# Design review: a nanobody against an acyl carrier protein

This site on the acyl carrier protein of Candidatus Borkfalkia ceftriaxoniphila poses a mixed chemical problem. A hydrophobic helical face lies between acidic side chains and a glycine-rich loop, so a binder must cover a greasy surface while satisfying the polar groups around it. All structures and effects here are computed, with no experimental confirmation.

Target sequence: MEAENTVRNIVWQNCNGGEMPELDTELKDLNLDSLSFIAVIVGLEEAFGFEFKDEELNVYGYRTVRDLLSRVQKSREDITCII

Starting nanobody: EVQLVESGGGLVQPGGSLRLSCAASGYTVSSLIMGWYRQAPGKGREFVAAIASRSILMYADSVKGRFTISRDNSKNTVYLQMNSLRAEDTAVYYCAAKGFGVRGDYYWGQGTQVTVSS

The predicted pose of the binder on its target:
């Protein structure tokens, strides 16, 4: 829930769309081209304290906002192993 | 307002090299997500490379390994080093910029022509 809203907000702040996106919103419908996608990536790295791998820096690897959330949650598994 | 001025284009033989520059004013380049797009005759504008904070780099597959994007914060300038140029790299190259968390259109430069021809 908390991570969900953070991801949605970061995407919304860096797109040219009108309304805050839902998790099932497709990134193509938000006009997220490569510069806007990098802006989202930077925002996610800063908010959640991890780094995307170089091969993950591909907008075609993510269809929806939920796909970005899923990637963030994967990194949080690593963080929760460190108290 | 952000203004972007490209330079460094020209005519070069296949296998040659060129270095493009994009000088920015109105914002510090370290505060922007900056990149290069290109447009060949009769085609749409296509992404080439981008650079963001902490040197996050992204390249189109077609230029990976041949092109390098970099920036010099002291000169408020972003560069595109283009090596091993091919005929298909012929295009007008545009510098583009976006503020982090800024909604809306990108800022665009005027473009610089790169022609790769024997």
């Amino acid at each position: 829930m908390e991570a969900e809203n953070t991801v949605r907000n970061i995407v919304w702040q860096n797109c040219n769309g009108g309304e805050m996106p839902e998790l099932d919103t497709e990134l193509k419908d938000l006009n997220l081209d490569s510069l806007s996608f990098i802006a989202v990536i930077v925002g996610l790295e800063e908010a959640f304290g991890f780094e995307f791998k170089d091969e993950e820096l591909n907008v075609y690897g993510y269809r929806t906002v939920r796909d970005l959330l899923s990637r963030v949650q994967k990194s949080r598994e690593d963080i929760t192993c460190i108290i | 307002e952000v203004q972007l001025v490209e330079s460094g284009g020209g005519l070069v033989q296949p296998g040659g090299s060129l270095r493009l520059s994009c000088a920015a004013s109105g914002y510090t380049v370290s505060s922007l997500i900056m990149g290069w797009y290109r447009q060949a005759p009769g085609k749409g504008r296509e992404f080439v490379a981008a650079i963001a904070s902490r040197s996050i780099l992204m390249y189109a597959d077609s230029v990976k390994g041949r092109f390098t994007i970099s920036r010099d914060n002291s000169k408020n300038t972003v560069y595109l080093q283009m090596n091993s140029l091919r005929a298909e790299d012929t295009a007008v190259y545009y510098c583009a910029a976006k503020g982090f968390g800024v909604r809306g259109d990108y800022y665009w430069g005027q473009g610089t022509q790169v022609t790769v021809s024997s």

Numbering is sequential along each chain and follows no antibody scheme. Initially, binder I33 in CDR1 and K98 and F100 in CDR3 cover the target helix around A39. CDR2 reaches toward target E45, while binder R103 and Y106 hydrogen-bond near target G17 and D33, respectively. Each design is compared with its parent, the best sequence so far.

## The central helix and its flanks

The first design, I33V/S55R/L57R, is expected to strengthen the complex. In CDR2, binder S55 has no steady partner, whereas R55 forms salt bridges with target E45 and E51 and hydrogen-bonds to the backbone of F52. Binder V33 keeps the isoleucine's contacts, and position 57 remains peripheral. Charge pairing is the likeliest explanation, although no replacement is isolated. This becomes the parent.

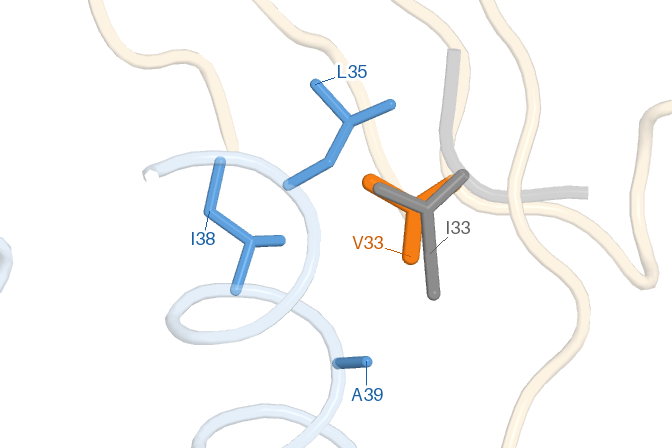
Binder I33V beside target L35, I38 and A39, with the old side chain gray, the new one orange and target residues blue. The close-ups each come from a single predicted structure, whose polar contacts are dashed; some don't hold up in repeat predictions, and the text doesn't count them.

With A52I/A96M/F100K, predicted binding gets much worse, and no reliable pose emerges. Lysine puts a charge where binder F100 covers target A39 and V42, and the larger side chains at 52 and 96 may crowd the helix. Either could be responsible.

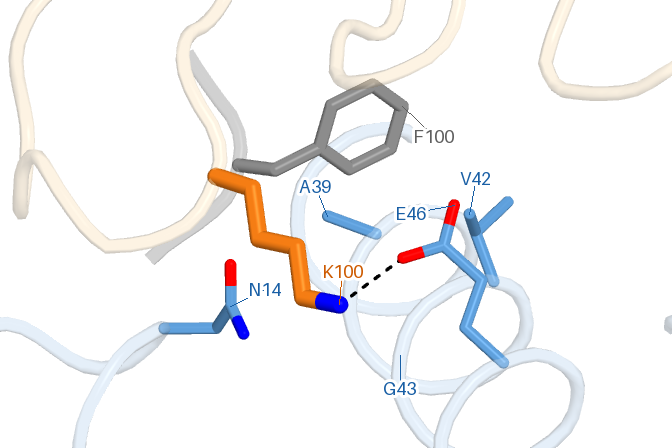
Binder F100K with target N14, A39, V42, G43 and E46.

D105L/Y106I probably makes little difference to modelled binding. These CDR3 replacements give up the hydrogen bonds from binder D105 to target N16 and from binder Y106 to target D33 and S36. A new backbone bond between binder G104 and target C15 may compensate. The parent stays.

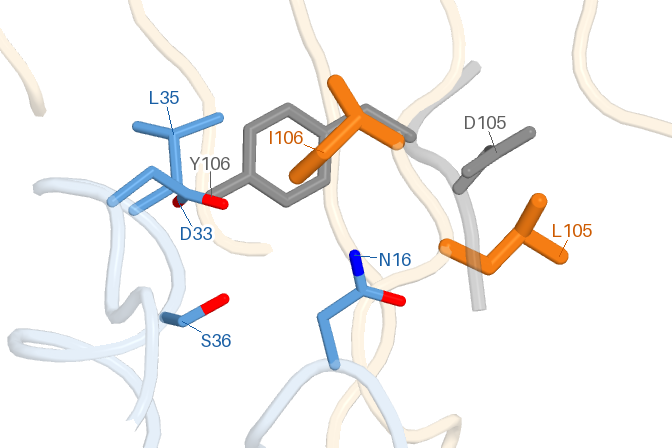
Binder Y106I and D105L with target N16, D33, L35 and S36.

Against the parent, G35D/G101T/R103Y loses heavily on predicted affinity and cannot be placed with confidence. Aspartate introduces a charge near hydrophobic target L35, and threonine restricts a backbone that bonds to target N14. Tyrosine is also unlikely to reproduce the hydrogen bonds from binder R103 to the backbone of target W12, G17 and G18.

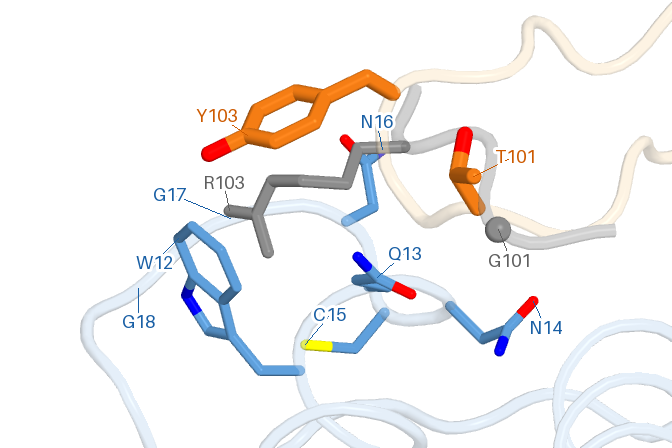
Binder R103Y and G101T, laid onto the parent's pose, with target W12 through G18.

V33Y/R103S is expected to weaken the complex greatly, again leaving the pose uncertain. Tyrosine may be too bulky for the space binder V33 occupies against target L35, I38 and A39, while serine lacks arginine's reach toward the target loop.

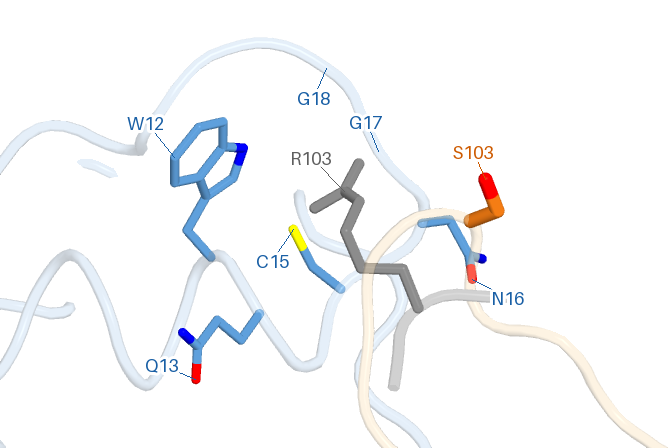
Binder R103S with target W12, Q13 and C15 through G18.

## The acidic rim and the hydrophobic face

When it comes to R55S/F100P/Y106D, modelled binding gets worse. Binder S55 loses the salt bridges to target E45 and E51, P100 no longer covers target A39 and V42, and D106 sets a negative charge close to target D33. Each is a plausible liability.

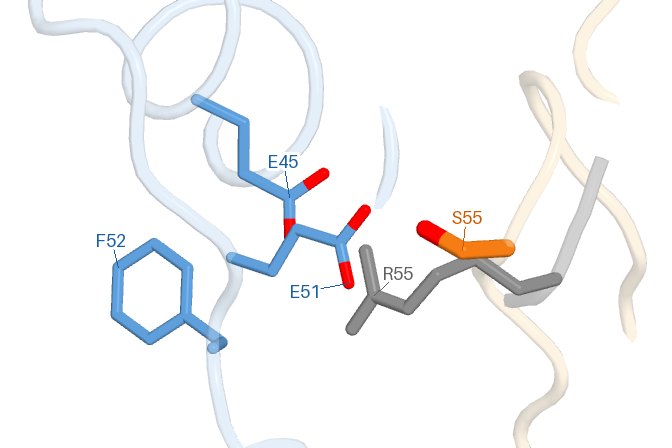
Binder R55S with target E45, E51 and F52.

R57P/M58Y is predicted to impair binding. Binder Y58 trades methionine's contact with target S34 for one with target L57, retaining I38. Binder R57 has little contact to lose, but nearby R55 drops its salt bridge to target E51, perhaps because proline reshapes CDR2.

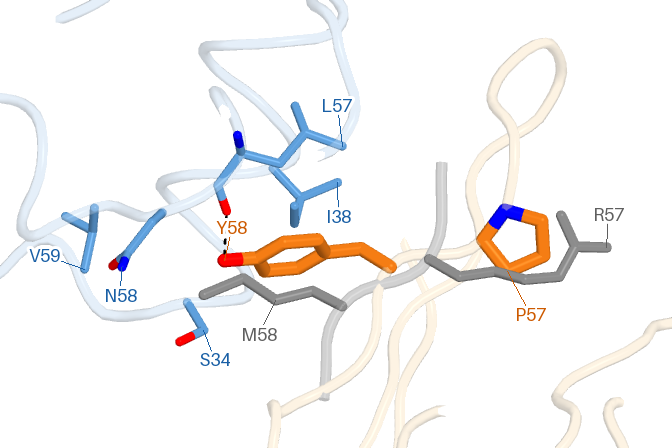
Binder M58Y and R57P with target S34, I38, L57, N58 and V59.

Compared with the parent, V33L/A96V/D105G loses on computed affinity. Binder L33 meets the same helical residues as valine, and V96 now rests against target L35. However, framework Y37 loses that leucine, and the bonds from binder D105 to target N16 and from binder K98 to the N14 backbone disappear. Added bulk may simply displace existing packing.

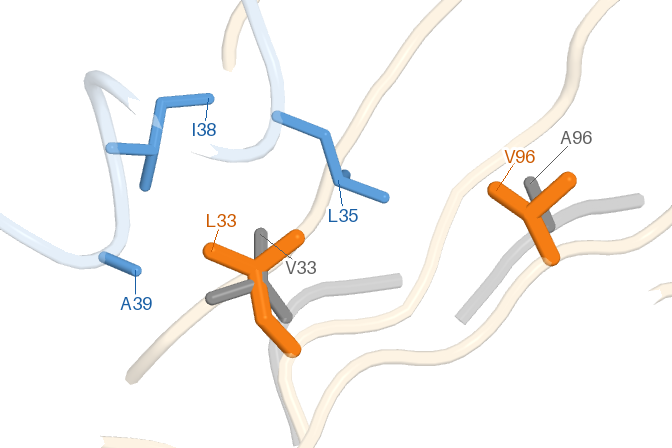
Binder V33L and A96V with target L35, I38 and A39.

## CDR3 and the glycine-rich loop

R57D/R103K/Y106F is expected to weaken the complex. Binder K103 still bonds to the target backbone, at W12, C15 and G17, but loses the bond to G18 and the packing on G17. Binder F106 covers target D33 and L35 without tyrosine's hydrogen bonds, and D57 adds negative charge near an acidic surface. Keeping a positive charge at 103 does not suffice in this combination.

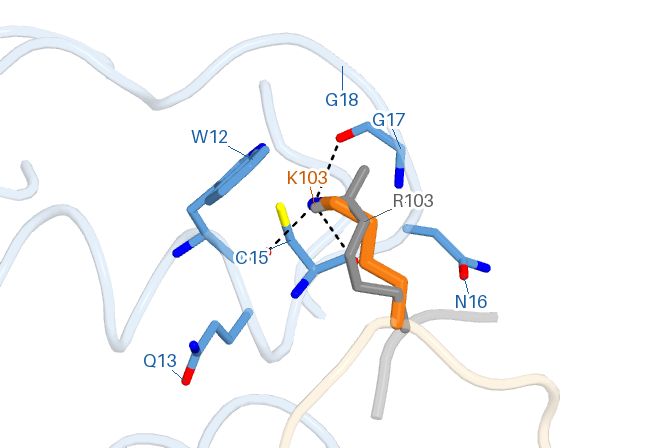
Binder R103K with target W12, Q13 and C15 through G18.

For G99L/R103L, predicted binding also gets worse. Binder L99 finds no stable partner, and L103 only grazes the target loop. Leucine's side chain cannot donate hydrogen bonds, which plausibly makes it a poor match for exposed backbone carbonyls.

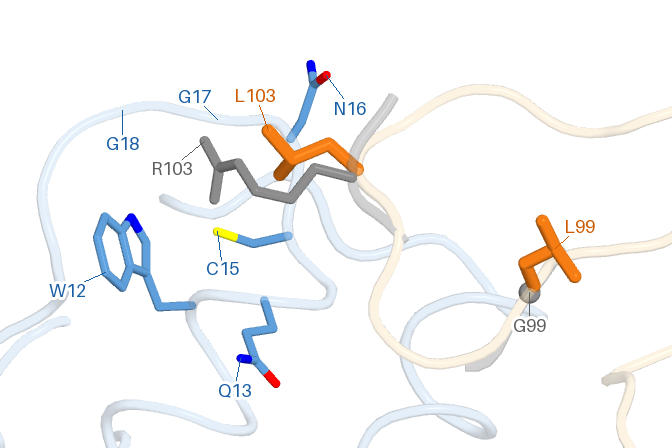
Binder R103L and G99L with target W12, Q13 and C15 through G18.

G35A/G101L probably impairs modelled binding. Binder A35 gains packing on target L35, and L101 reaches target I10 and G43. Yet the backbone bond from position 101 to target N14 is gone, as are bonds from binder K98, R103 and D105 to target N14, G18 and N16, respectively. The new packing seems to disturb the fit of CDR3.

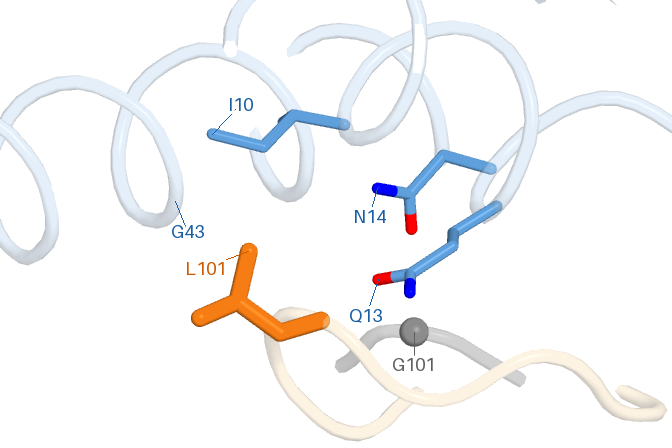
Binder G101L with target I10, Q13, N14 and G43.

Against the parent, M58Y/K98Y/V102S wins on predicted affinity. Binder Y98 retains lysine's packing on target N14, L35, S36 and A39 and hydrogen-bonds to N14 itself, where lysine used its backbone. An uncharged ring with a polar tip should suit this mixed surface. Binder Y58 adds target L57 and N58 while leaving S34, S102 stays marginal, and F100 shifts from target V42 toward I10 and N14. The credit cannot be divided, and all three replacements enter the new parent.

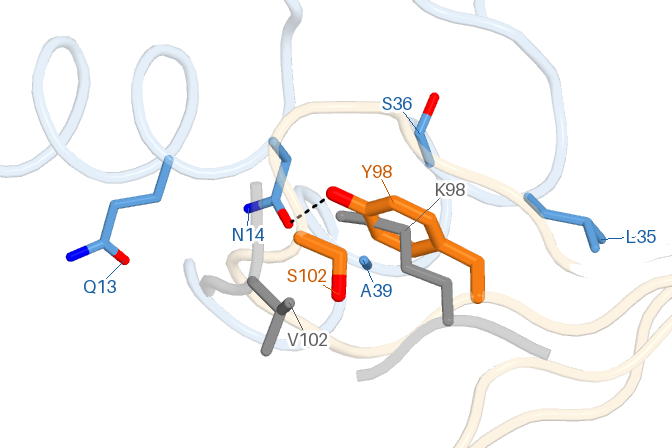
Binder K98Y and V102S with target Q13, N14, L35, S36 and A39.

## The helical face and its acidic neighbours

V33M/G101K is expected to weaken the complex greatly. Binder M33 keeps valine's partners, but K101 loses the backbone bond to target N14 and gains no lasting contact. Binder F100 also leaves target I10, and I56 leaves target I38. Threonine, leucine and lysine at 101 all appear in losing designs, suggesting that the loop needs glycine's small size or flexibility.

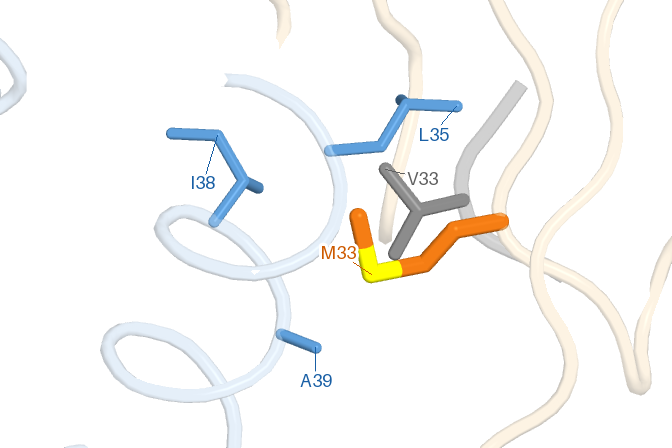
Binder V33M with target L35, I38 and A39.

With V33I/Y106F, computed binding gets worse. Binder I33 touches the same residues as valine, while F106 loses the hydrogen bonds to target D33, L35 and S36. Farther away, binder F100 and G101 both lose their contacts with target N14, so the cost may lie partly in a shifted CDR3.

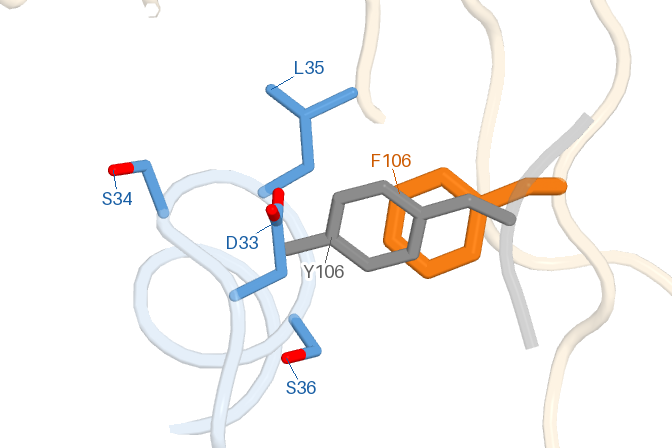
Binder Y106F with target D33, S34, L35 and S36.

G99R/Y106I is predicted to improve binding. Binder I106 packs against target D33 and L35 without tyrosine's hydrogen bonds, so those bonds appear dispensable here. Binder R99 only brushes target N14, while R55 gains a salt bridge to target D54 and F100 reaches target G43. Added positive charge may suit this acidic target, but the contacts at the replaced positions do not explain the gain. This becomes the parent.

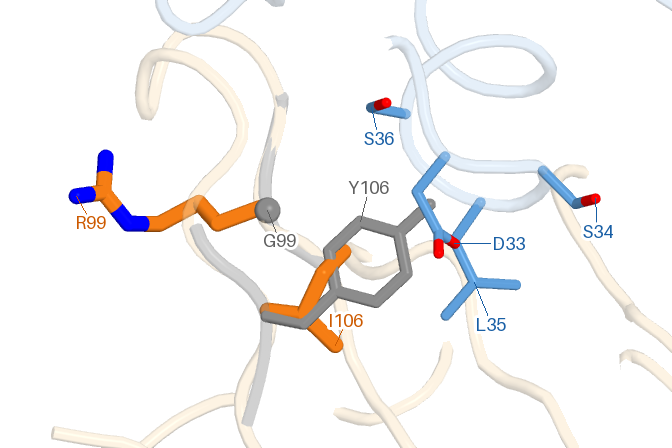
Binder Y106I and G99R with target D33, S34, L35 and S36.

Against that parent, R55M/R99D loses on predicted affinity. Binder M55 gives up the salt bridges to target E45, E51 and D54 and the bond to the F52 backbone. Binder D99 reverses a charge and finds no partner. Both changes plausibly worsen the electrostatic match.

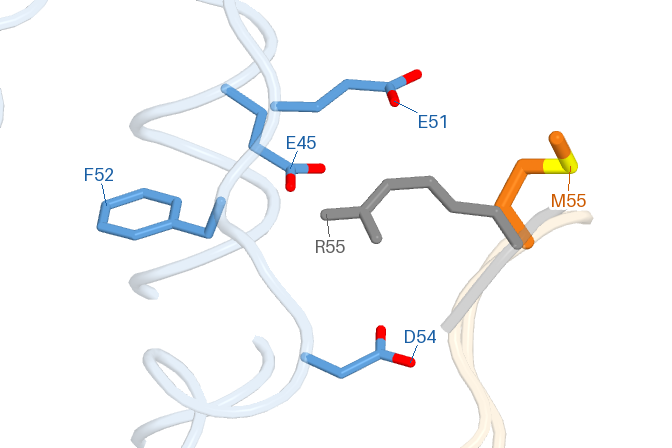
Binder R55M with target E45, E51, F52 and D54.

## What the target wants

The best design carries I33V/S55R/L57R/M58Y/K98Y/G99R/V102S/Y106I. It has a confidently modelled interface and is predicted to bind far better than the starting nanobody.

Final sequence: EVQLVESGGGLVQPGGSLRLSCAASGYTVSSLVMGWYRQAPGKGREFVAAIASRRIRYYADSVKGRFTISRDNSKNTVYLQMNSLRAEDTAVYYCAAYRFGSRGDIYWGQGTQVTVSS

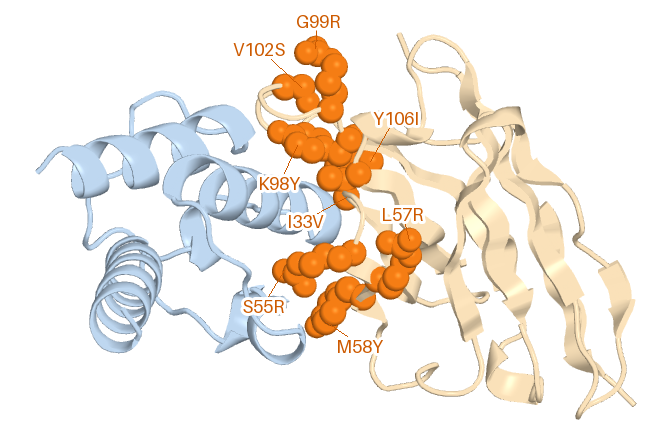
The whole final complex, with the target pale blue, the binder pale orange and side chains that differ from the start as orange spheres.

The predictions favor a close hydrophobic fit over target L35, I38 and A39, with compact valine at binder position 33 and aromatic rings at 98 and 100. Framework Y37 and F47 cover the helix's start, while binder I56 and Y58 extend the interface toward target L57. Around this core, they favor two arginines: binder R55 for the acidic cluster of target E45, E51 and D54, and R103 for the backbone of the loop following target W12. Glycine at 101 preserves a backbone bond to target N14. At 106, isoleucine or tyrosine is acceptable, whereas phenylalanine appears only in losing designs.

The predictions discourage extra bulk at binder positions 33, 35, 96 and 101, new acidic side chains, and the loss of either anchoring arginine. Because every design combines replacements, these preferences are inferences, best supported where a position gives a consistent result in different combinations.